How can a small protein hold on to a surface where greasy side chains lie among charged ones? This site, on a lipoprotein, offered leucines, isoleucines and valines along its helices, bordered by lysines, glutamates and loops with exposed backbone. A partner had to cover the nonpolar parts without stranding the polar groups away from water.

The target sequence was: MKYKKLSVVTIISMSLLAGCFAPKPEKELYTAFENAAKQEKVMFENVKKLEELEGKGHELYAQILEDGKENNEAVKEQLDAAIKNVAAREEVLKKEKDALDKAQKEMKSVEDHIKQLEDKKLTAPAKKVNDAYKNRYESFKKMDASYKESLKLEKELYTMLQEKETKLKLISEKVTMINGYYQEIDAQQQEFNTFTKQYNEEKMNFYKKADIKIQEEKK

The starting design, a 65-residue minibinder, was: MDKGPPVDDLLTDEEFDKLDEIDEDYVEYIEEEAEENEDIDPEDPIILFRLKLLVIAAELSAKKQ

Predicted starting complex, target first:
């Protein structure tokens, strides 16, 4: 299995500087954007945990191949550990998605707040923030779906390796399918990171144009 | 340096059929040994041999590239 690790780009949290005031629709947009960022802290904690489990899973696969090559009897224990690693990643992936779904919920009111803007020069900047977030969320949904399929296939692979009647060609085909999903996940993660960067840039541009005075929160 | 899985789809169906025959012959052999000797658990040797065949298949596929 051709495992590749990509860094996830985070959305940036902002807080108001002392004495900053904004009209109600602009303040409601700020609140929605920053509440979404707060919810995504849980998402990033789970991203880090998923990355750790991915590293362990890669090491287990390499050990299974090496010990199988060397007639080492530890292989069955490693296969069981690999299946447990798949289950652990399934659980973390669910928590990651649940956190991002909560963040998406905070963004639901954004379109209505945009319509309430009295300063019409802010409409296009605010729409760019919302569009970047929507595109980012769609990329995440694709990545989540592809990752779930890869986990299902990994569990099947480790199970098939323990079944005496399974044909070697079927195992090879399973491996090829898993690699195909890894390539899809890699591309979808790059797309997600692109929209995350776009969201951060457009959010900063909106705050500047709305004269919302902010500072970046420490992670 | 980290390579993907041990098996690539560069092997033909005929090449896989030959590897499957070797695997099946080994399974029969080790199960017969386990019938004659209660100390032998055939499950572990079967898994190990299968992994060896998959590594060999990956090495053959790499040579075709």
């Amino acid at each position: 299995m051709k495992y590749k690790k990509l860094s996830v780009v985070t959305i940036i949290s902002m807080s108001l500087l002392a004495g900053c005031f904004a009209p109600k629709p602009e303040k409601e947009l700020y609140t929605a954007f920053e509440n979404a960022a707060k919810q995504e802290k849980v998402m990033f904690e789970n991203v880090k945990k998923l990355e750790e489990l991915e590293g362990k899973g890669h090491e287990l696969y390499a050990q299974i191949l090496e010990d199988g090559k060397e007639n080492n009897e530890a292989v069955k224990e490693q296969l069981d550990a690999a299946i447990k690693n798949v289950a652990a990643r399934e659980e973390v992936l669910k928590k990651e998605k649940d956190a991002l779904d909560k963040a998406q919920k905070e963004m639901k009111s954004v379109e209505d707040h945009i319509k309430q803007l009295e300063d019409k020069k802010l409409t296009a900047p605010a729409k760019k923030v919302n569009d970047a977030y929507k595109n980012r969320y769609e990329s995440f949904k694709k990545m989540d779906a592809s990752y779930k399929e890869s986990l299902k296939l990994e569990k099947e692979l480790y199970t098939m390796l323990q079944e005496k009647e399974t044909k070697l060609k079927l195992i090879s085909e399973k491996v090829t399918m898993i690699n195909g999903y890894y390539q899809e996940i890699d591309a979808q993660q790059q797309e997600f990171n692109t929209f995350t960067k776009q969201y951060n840039e457009e959010k900063m541009n909106f705050y500047k144009k709305a004269d919302i005075k902010i500072q970046e929160e420490k992670k | 340096m980290d390579k993907g899985p041990p098996v690539d789809d560069l092997l033909t169906d005929e090449e896989f059929d030959k590897l499957d025959e070797i695997d099946e012959d080994y399974v029969e052999y080790i199960e017969e040994e386990a019938e004659e000797n209660e100390d032998i658990d055939p499950e572990d040797p079967i898994i190990l041999f299968r992994l060896k065949l998959l590594v060999i298949a990956a090495e053959l596929s790499a040579k075709k590239q």

All structures and binding effects here were inferred by computation, not observed. Each round changed the best design so far, which we will call the reference.

## Round 1: G4L and E59W

The binder's Gly4, in its opening loop, made a backbone hydrogen bond with target Met1, while Glu59, in helix 2, grazed target Lys69. Upon G4L and E59W, the complex was predicted to form less readily. No reliable pose emerged, so neither change could be singled out, and both were dropped.

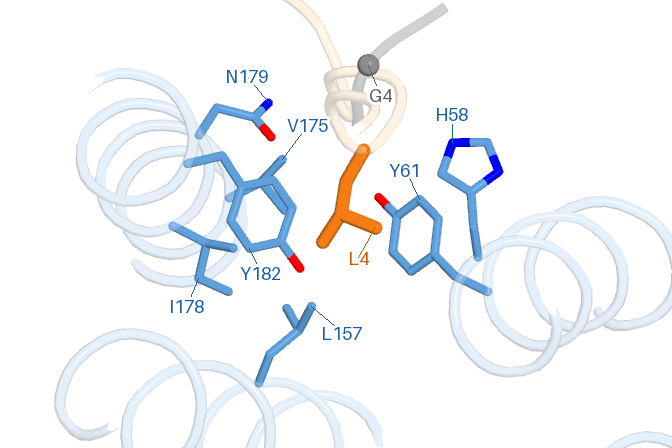
G4L near target Tyr61, Val175 and Asn179, with the old side chain gray, the new one orange and target residues blue. The close-ups each come from a single predicted structure, whose polar contacts are dashed; only those that persist from model to model count as bonds in the text.

## Round 2: R50Y

Arg50, in binder helix 2, hydrogen-bonded to the backbone of target Met160, Glu163 and Lys164 and lay against Leu161, Leu168 and Ile171. Taken on its own, R50Y appeared to disfavor predicted binding strongly. The variant could not be placed with confidence. Presumably a rigid, neutral ring could not replace a flexible, positive side chain reaching toward backbone carbonyls.

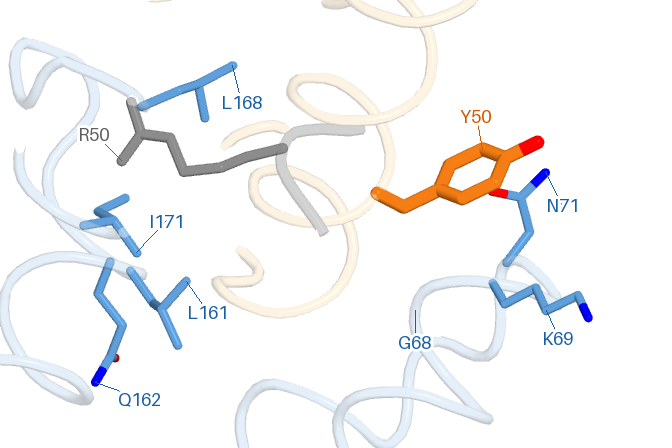
R50Y laid onto the earlier pose, near target Leu161, Leu168 and Ile171.

## Round 3: G4W and E24W

Tryptophans replaced the binder's Gly4, the backbone partner of target Met1, and Glu24, which formed a salt bridge from helix 1 to target Lys167. Once G4W and E24W were made, the modelled binder gripped far more loosely than the reference. Its pose was uncertain; added bulk, the lost charge pair or both could have been responsible.

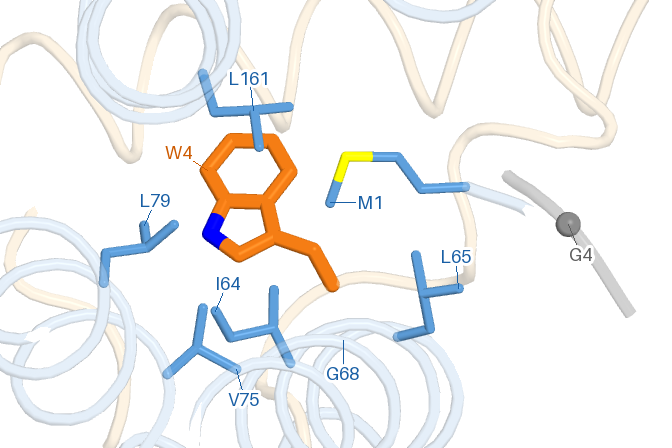
G4W laid onto the earlier pose, with target Met1, Ile64 and Leu65.

## Round 4: D2N and D13G

The binder's loop residue Asp2 had no steady partner, while Asp13, in helix 1, paired with target Lys169. The computed effect of D2N with D13G was highly unfavorable for binding, and no dependable pose remained. Glycine may have loosened the helix, though the pair left that untested.

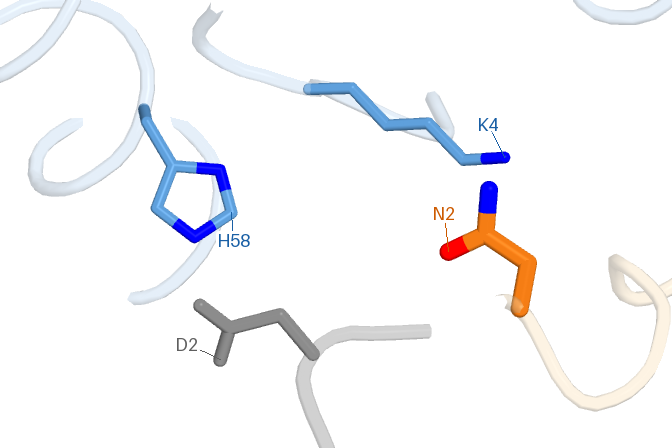
D2N laid onto the earlier pose, near target Lys4 and His58.

## Round 5: D8P and D23Y

Asp8, in the binder's loop, only brushed target Ser172, and Asp23, in helix 1, skimmed target Lys164 and Leu168. On this prediction, D8P with D23Y made binding stronger, and the variant became the reference.

Tyr23 now rested on target Lys164 and hydrogen-bonded to its backbone, while Pro8 stayed at the edge of Ser172. Binder Pro5 and Val55 also gained contact with target Leu65. Either the ring's packing or a stiffer loop could have helped.

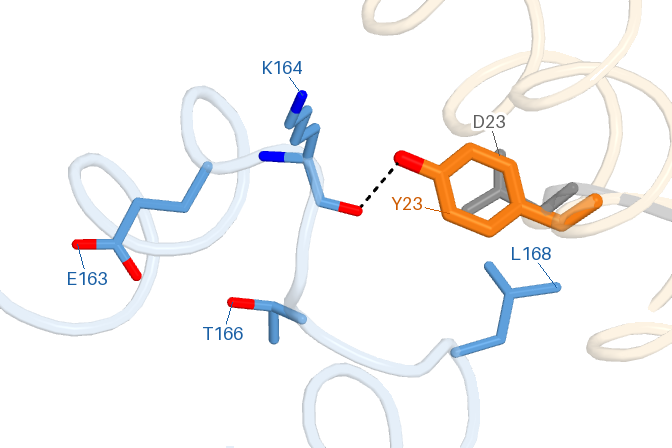
D23Y beside target Glu163, Lys164, Thr166 and Leu168.

## Round 6: F16D

Phe16, in binder helix 1, covered target Leu168, Lys169 and Ser172. Upon F16D, the complex was predicted to form much less readily, with no trustworthy pose. A small, charged side chain probably made a poor cover for Leu168, even with a lysine nearby.

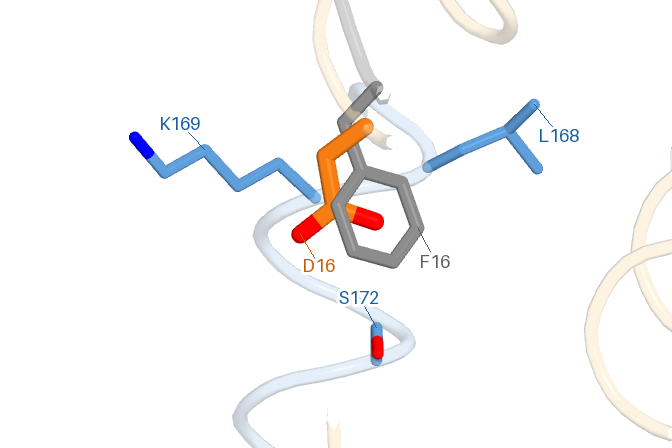
F16D facing target Leu168, Lys169 and Ser172.

## Round 7: D44L

Asp44, in binder helix 2, formed a salt bridge with target Lys76 but also sat near the negative Glu73. Taken alone, D44L appeared to favor predicted binding greatly, and it was carried forward.

Leu44 settled against target Glu73. Removing the repulsion and adding some packing apparently outweighed the lost salt bridge, a reminder to look at all of a charge's neighbors.

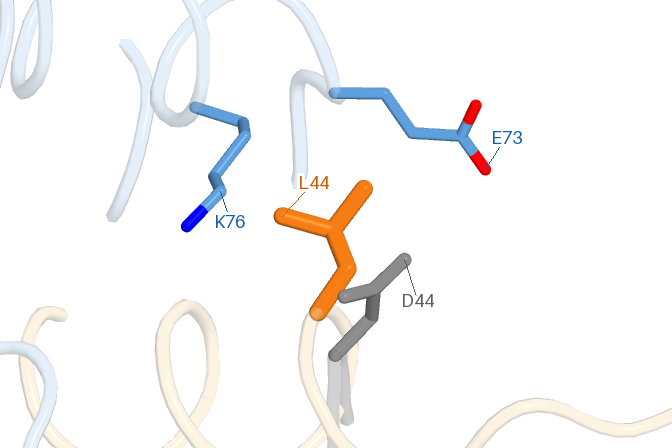
D44L with target Glu73 and Lys76.

## Round 8: P8A and R50K

In this reference, the binder's Pro8 touched and hydrogen-bonded to target Ser172, while Arg50 bonded to the backbone of target Met160 and Glu163. With P8A and R50K made, the binder was expected to grip about as tightly, so the reference stayed.

Ala8 scarcely reached Ser172, but Lys50 kept those backbone bonds, added target Thr166 and still lay against Leu168 and Ile171. Unlike tyrosine, lysine seemed to preserve the useful chemistry: a long stalk with a positive tip.

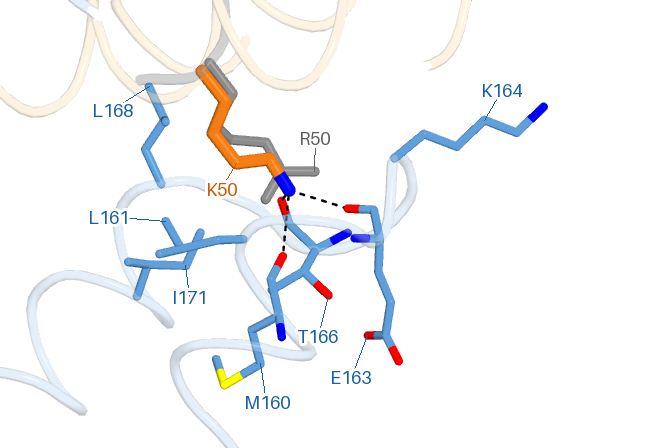
R50K among target Met160, Glu163, Thr166, Leu168 and Ile171.

## Round 9: F16D and L51I

The binder's Phe16 lay over target Leu168, Lys169 and Ser172, and Leu51, in helix 2, nestled among target Ile64, Gly68, Val75 and Leu161. The predicted effect of F16D with L51I was unfavorable for binding.

Asp16 retained only Lys169, and Ile51 traded Val75 and Leu161 for Leu65. Uncovering Leu168 was again a plausible cause. The penalty was milder than in round 6, but the reference had changed too, so L51I could not be credited.

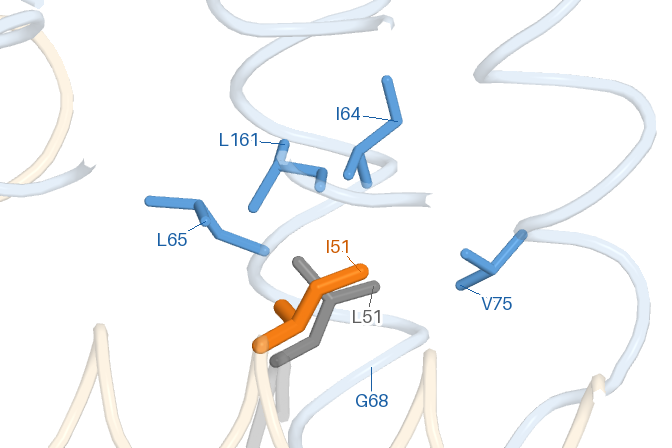
L51I among target Ile64, Leu65, Gly68, Val75 and Leu161.

## Round 10: P5L and A58I

Pro5, in the binder's loop, touched target Tyr61, Ala62 and Leu65; Ala58, in helix 2, had no lasting contact. By this prediction, P5L with A58I strengthened binding, and both entered the reference.

Leu5 reached target His58, Tyr61, Val175 and Tyr182, with a backbone hydrogen bond to Asn179. Binder Pro6 engaged Tyr61, and Ile58 met Leu65. Both changes probably buried more nonpolar surface, though their shares remained unresolved.

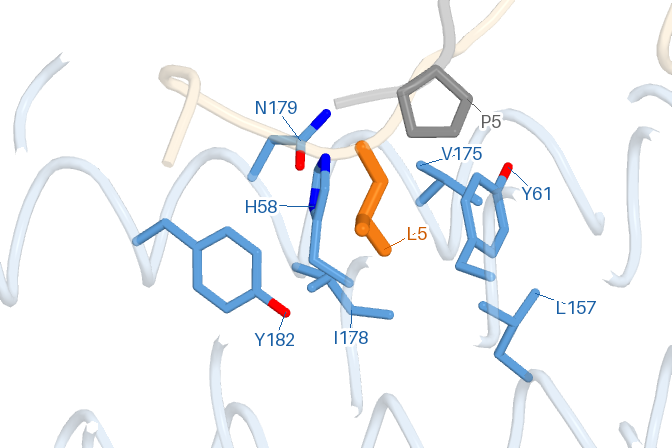
P5L, with the old binder laid onto the new pose, near target His58, Tyr61, Val175 and Tyr182.

## Round 11: L48N

Leu48, in binder helix 2, leaned on target Asn71, Asn72, Glu73 and Val75. Upon L48N, the modelled complex formed about as readily, and the change was not kept. Asn48 touched target Gly68 and Asn71, while some contacts with Leu65 slipped elsewhere. This largely polar edge seemed not to require a leucine.

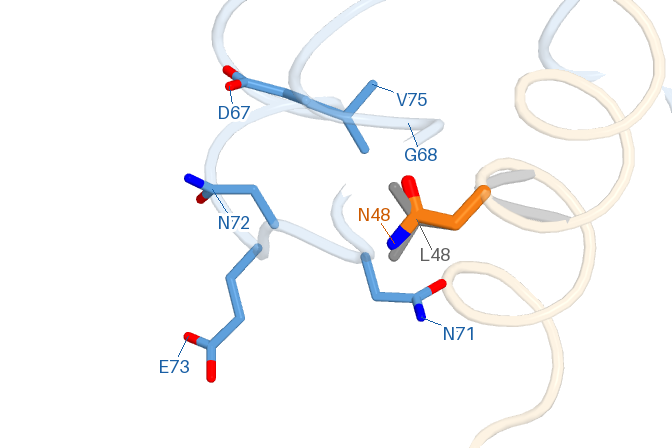
L48N near target Gly68, Asn71, Asn72 and Val75.

## Round 12: M1L and K52Y

The binder's own Met1 had no stable contact, and Lys52, in helix 2, only grazed target Gly68 and Lys69. Taken together, M1L and K52Y appeared neutral for predicted binding and were set aside. Leu1 stayed free and Tyr52 stayed marginal, which suggested little was at stake at either position.

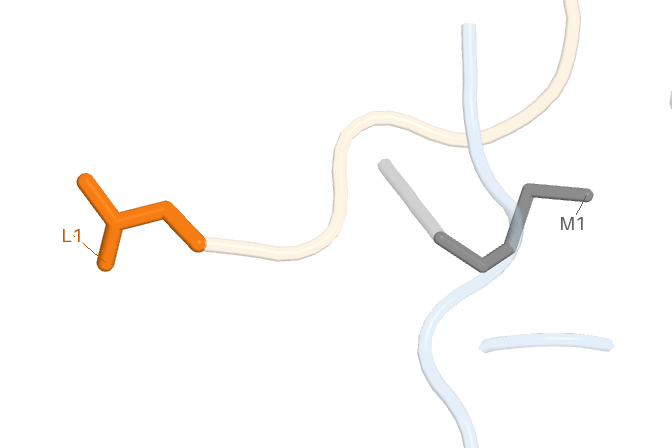
M1L, with the old binder laid onto the new pose and no target residue close enough to draw.

## Round 13: D13Y and F16I

Back in binder helix 1, Asp13 paired with target Lys169, and Phe16 covered Leu168, Lys169 and Ser172. Once D13Y and F16I were made, the predicted grip about matched that of the reference, which was retained.

Tyr13 lay along Lys169, and Ile16 still covered Leu168 and Lys169. The salt bridge thus looked replaceable, and position 16 seemed to need nonpolar bulk more than a ring.

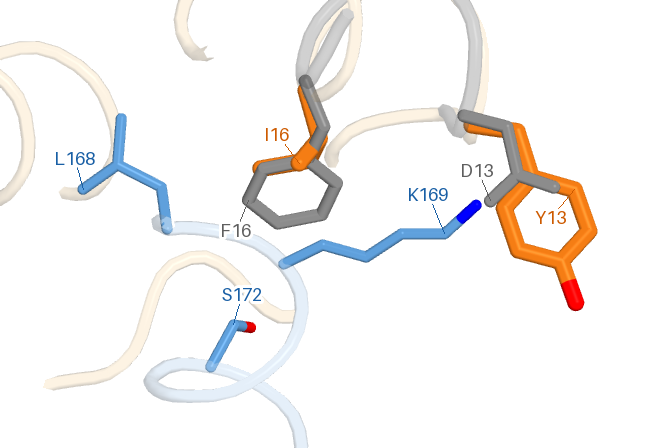
D13Y and F16I beside target Leu168, Lys169 and Ser172.

## Round 14: D2A and L5S

In the binder's loop, Asp2 lacked a regular partner, while Leu5 sat among target His58, Tyr61, Val175 and Tyr182. The computed effect of D2A with L5S was unfavorable for binding.

Ala2 picked up His58. Ser5 kept the backbone bond to target Asn179 but packed only against Tyr61, so losing leucine's reach was the likelier cause.

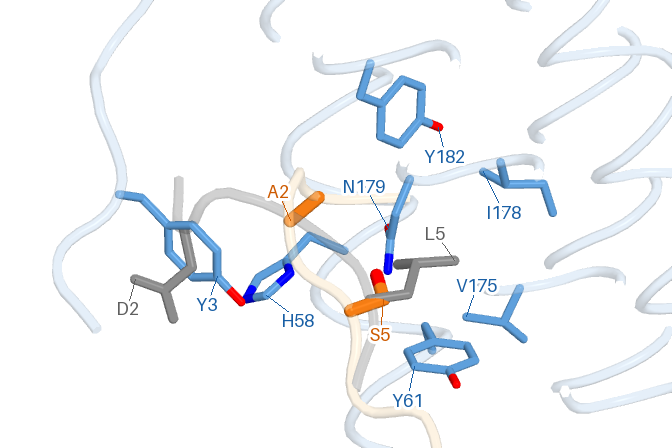
D2A and L5S with target His58, Tyr61, Asn179 and Tyr182.

## Round 15: D2F and L48Q

This round changed the binder's unengaged Asp2 along with Leu48, which rested on target Asn71, Asn72, Glu73 and Val75. On this prediction, D2F with L48Q left binding about the same, and neither was adopted.

Phe2 met target Tyr182 and Asp186, and Gln48 hydrogen-bonded to the backbone of Asn71 and Asn72. Losses elsewhere, including binder Glu59's salt bridge to target Lys69, may have offset these gains.

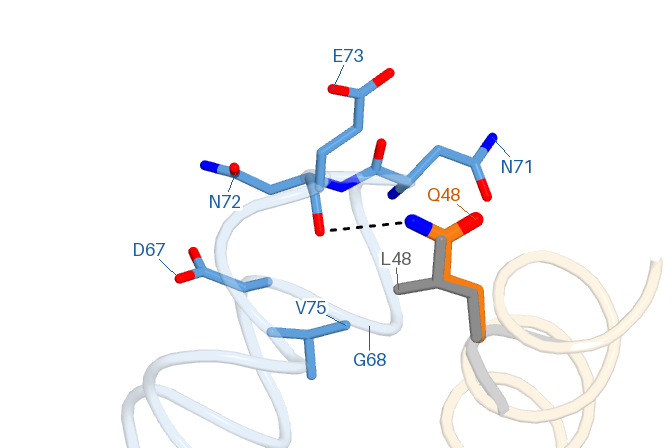
L48Q beside target Asn71, Asn72, Glu73 and Val75.

## Round 16: K3W

Lys3, in the binder's loop, made no persistent contact. Upon K3W, the complex was predicted to form about as readily, and the reference stood. Trp3 touched target Lys4, Leu6, Tyr182 and Asp186 and made a backbone hydrogen bond to His58. These contacts did not explain the lack of improvement.

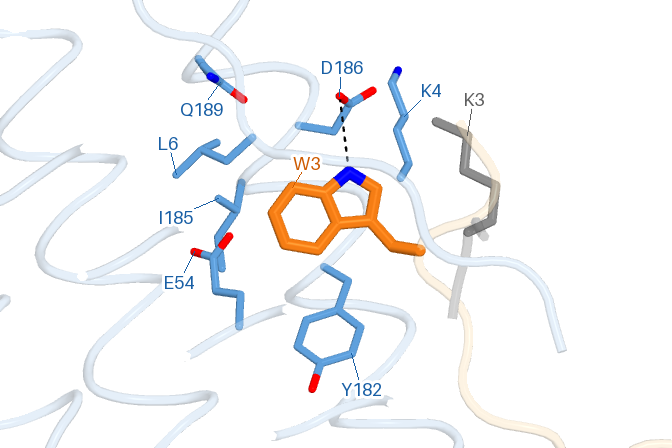
K3W near target Lys4, Leu6, Tyr182 and Asp186.

## The design and its site

The overall best design carried P5L, D8P, D23Y, D44L and A58I, and was predicted to bind far better than the start.

Its sequence was: MDKGLPVPDLLTDEEFDKLDEIYEDYVEYIEEEAEENEDIDPELPIILFRLKLLVIAIELSAKKQ

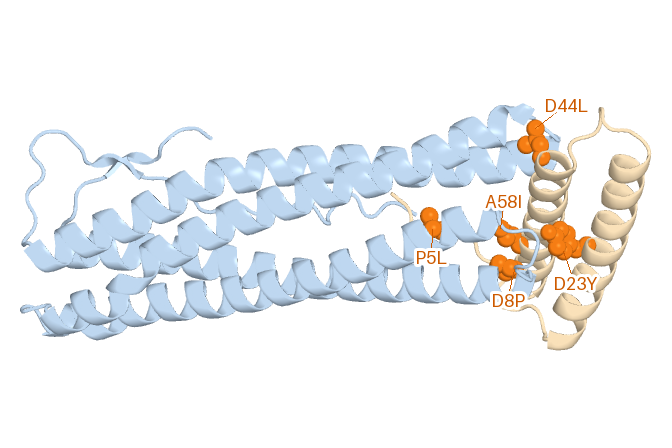
The whole final complex, with the target pale blue, the binder pale orange and side chains differing from the start as orange spheres.

What, then, did this target want? The predictions favored nonpolar cover for its helices: leucine at binder position 5 against target Tyr61, Val175 and Tyr182, and phenylalanine or perhaps isoleucine at 16 over target Leu168. Binder Leu51, Leu54, Val55 and Ile58 covered the patch around target Ile64 and Leu65, though none was tested alone.

At the polar borders, they favored a long, positive side chain at 50 to meet the target's backbone, and leucine over aspartate at 44, beside target Glu73. Tyrosine at 23, against target Lys164, was favored together with proline at 8. Positions 1, 3, 48 and 52 tolerated the replacements tried without gaining from them.

The predictions argued against tyrosine at 50 and aspartate at 16. Less directly, through paired changes, they also warned against serine at 5, glycine at 13, and bulk at 4 combined with tryptophan in place of the glutamate at 24 or 59.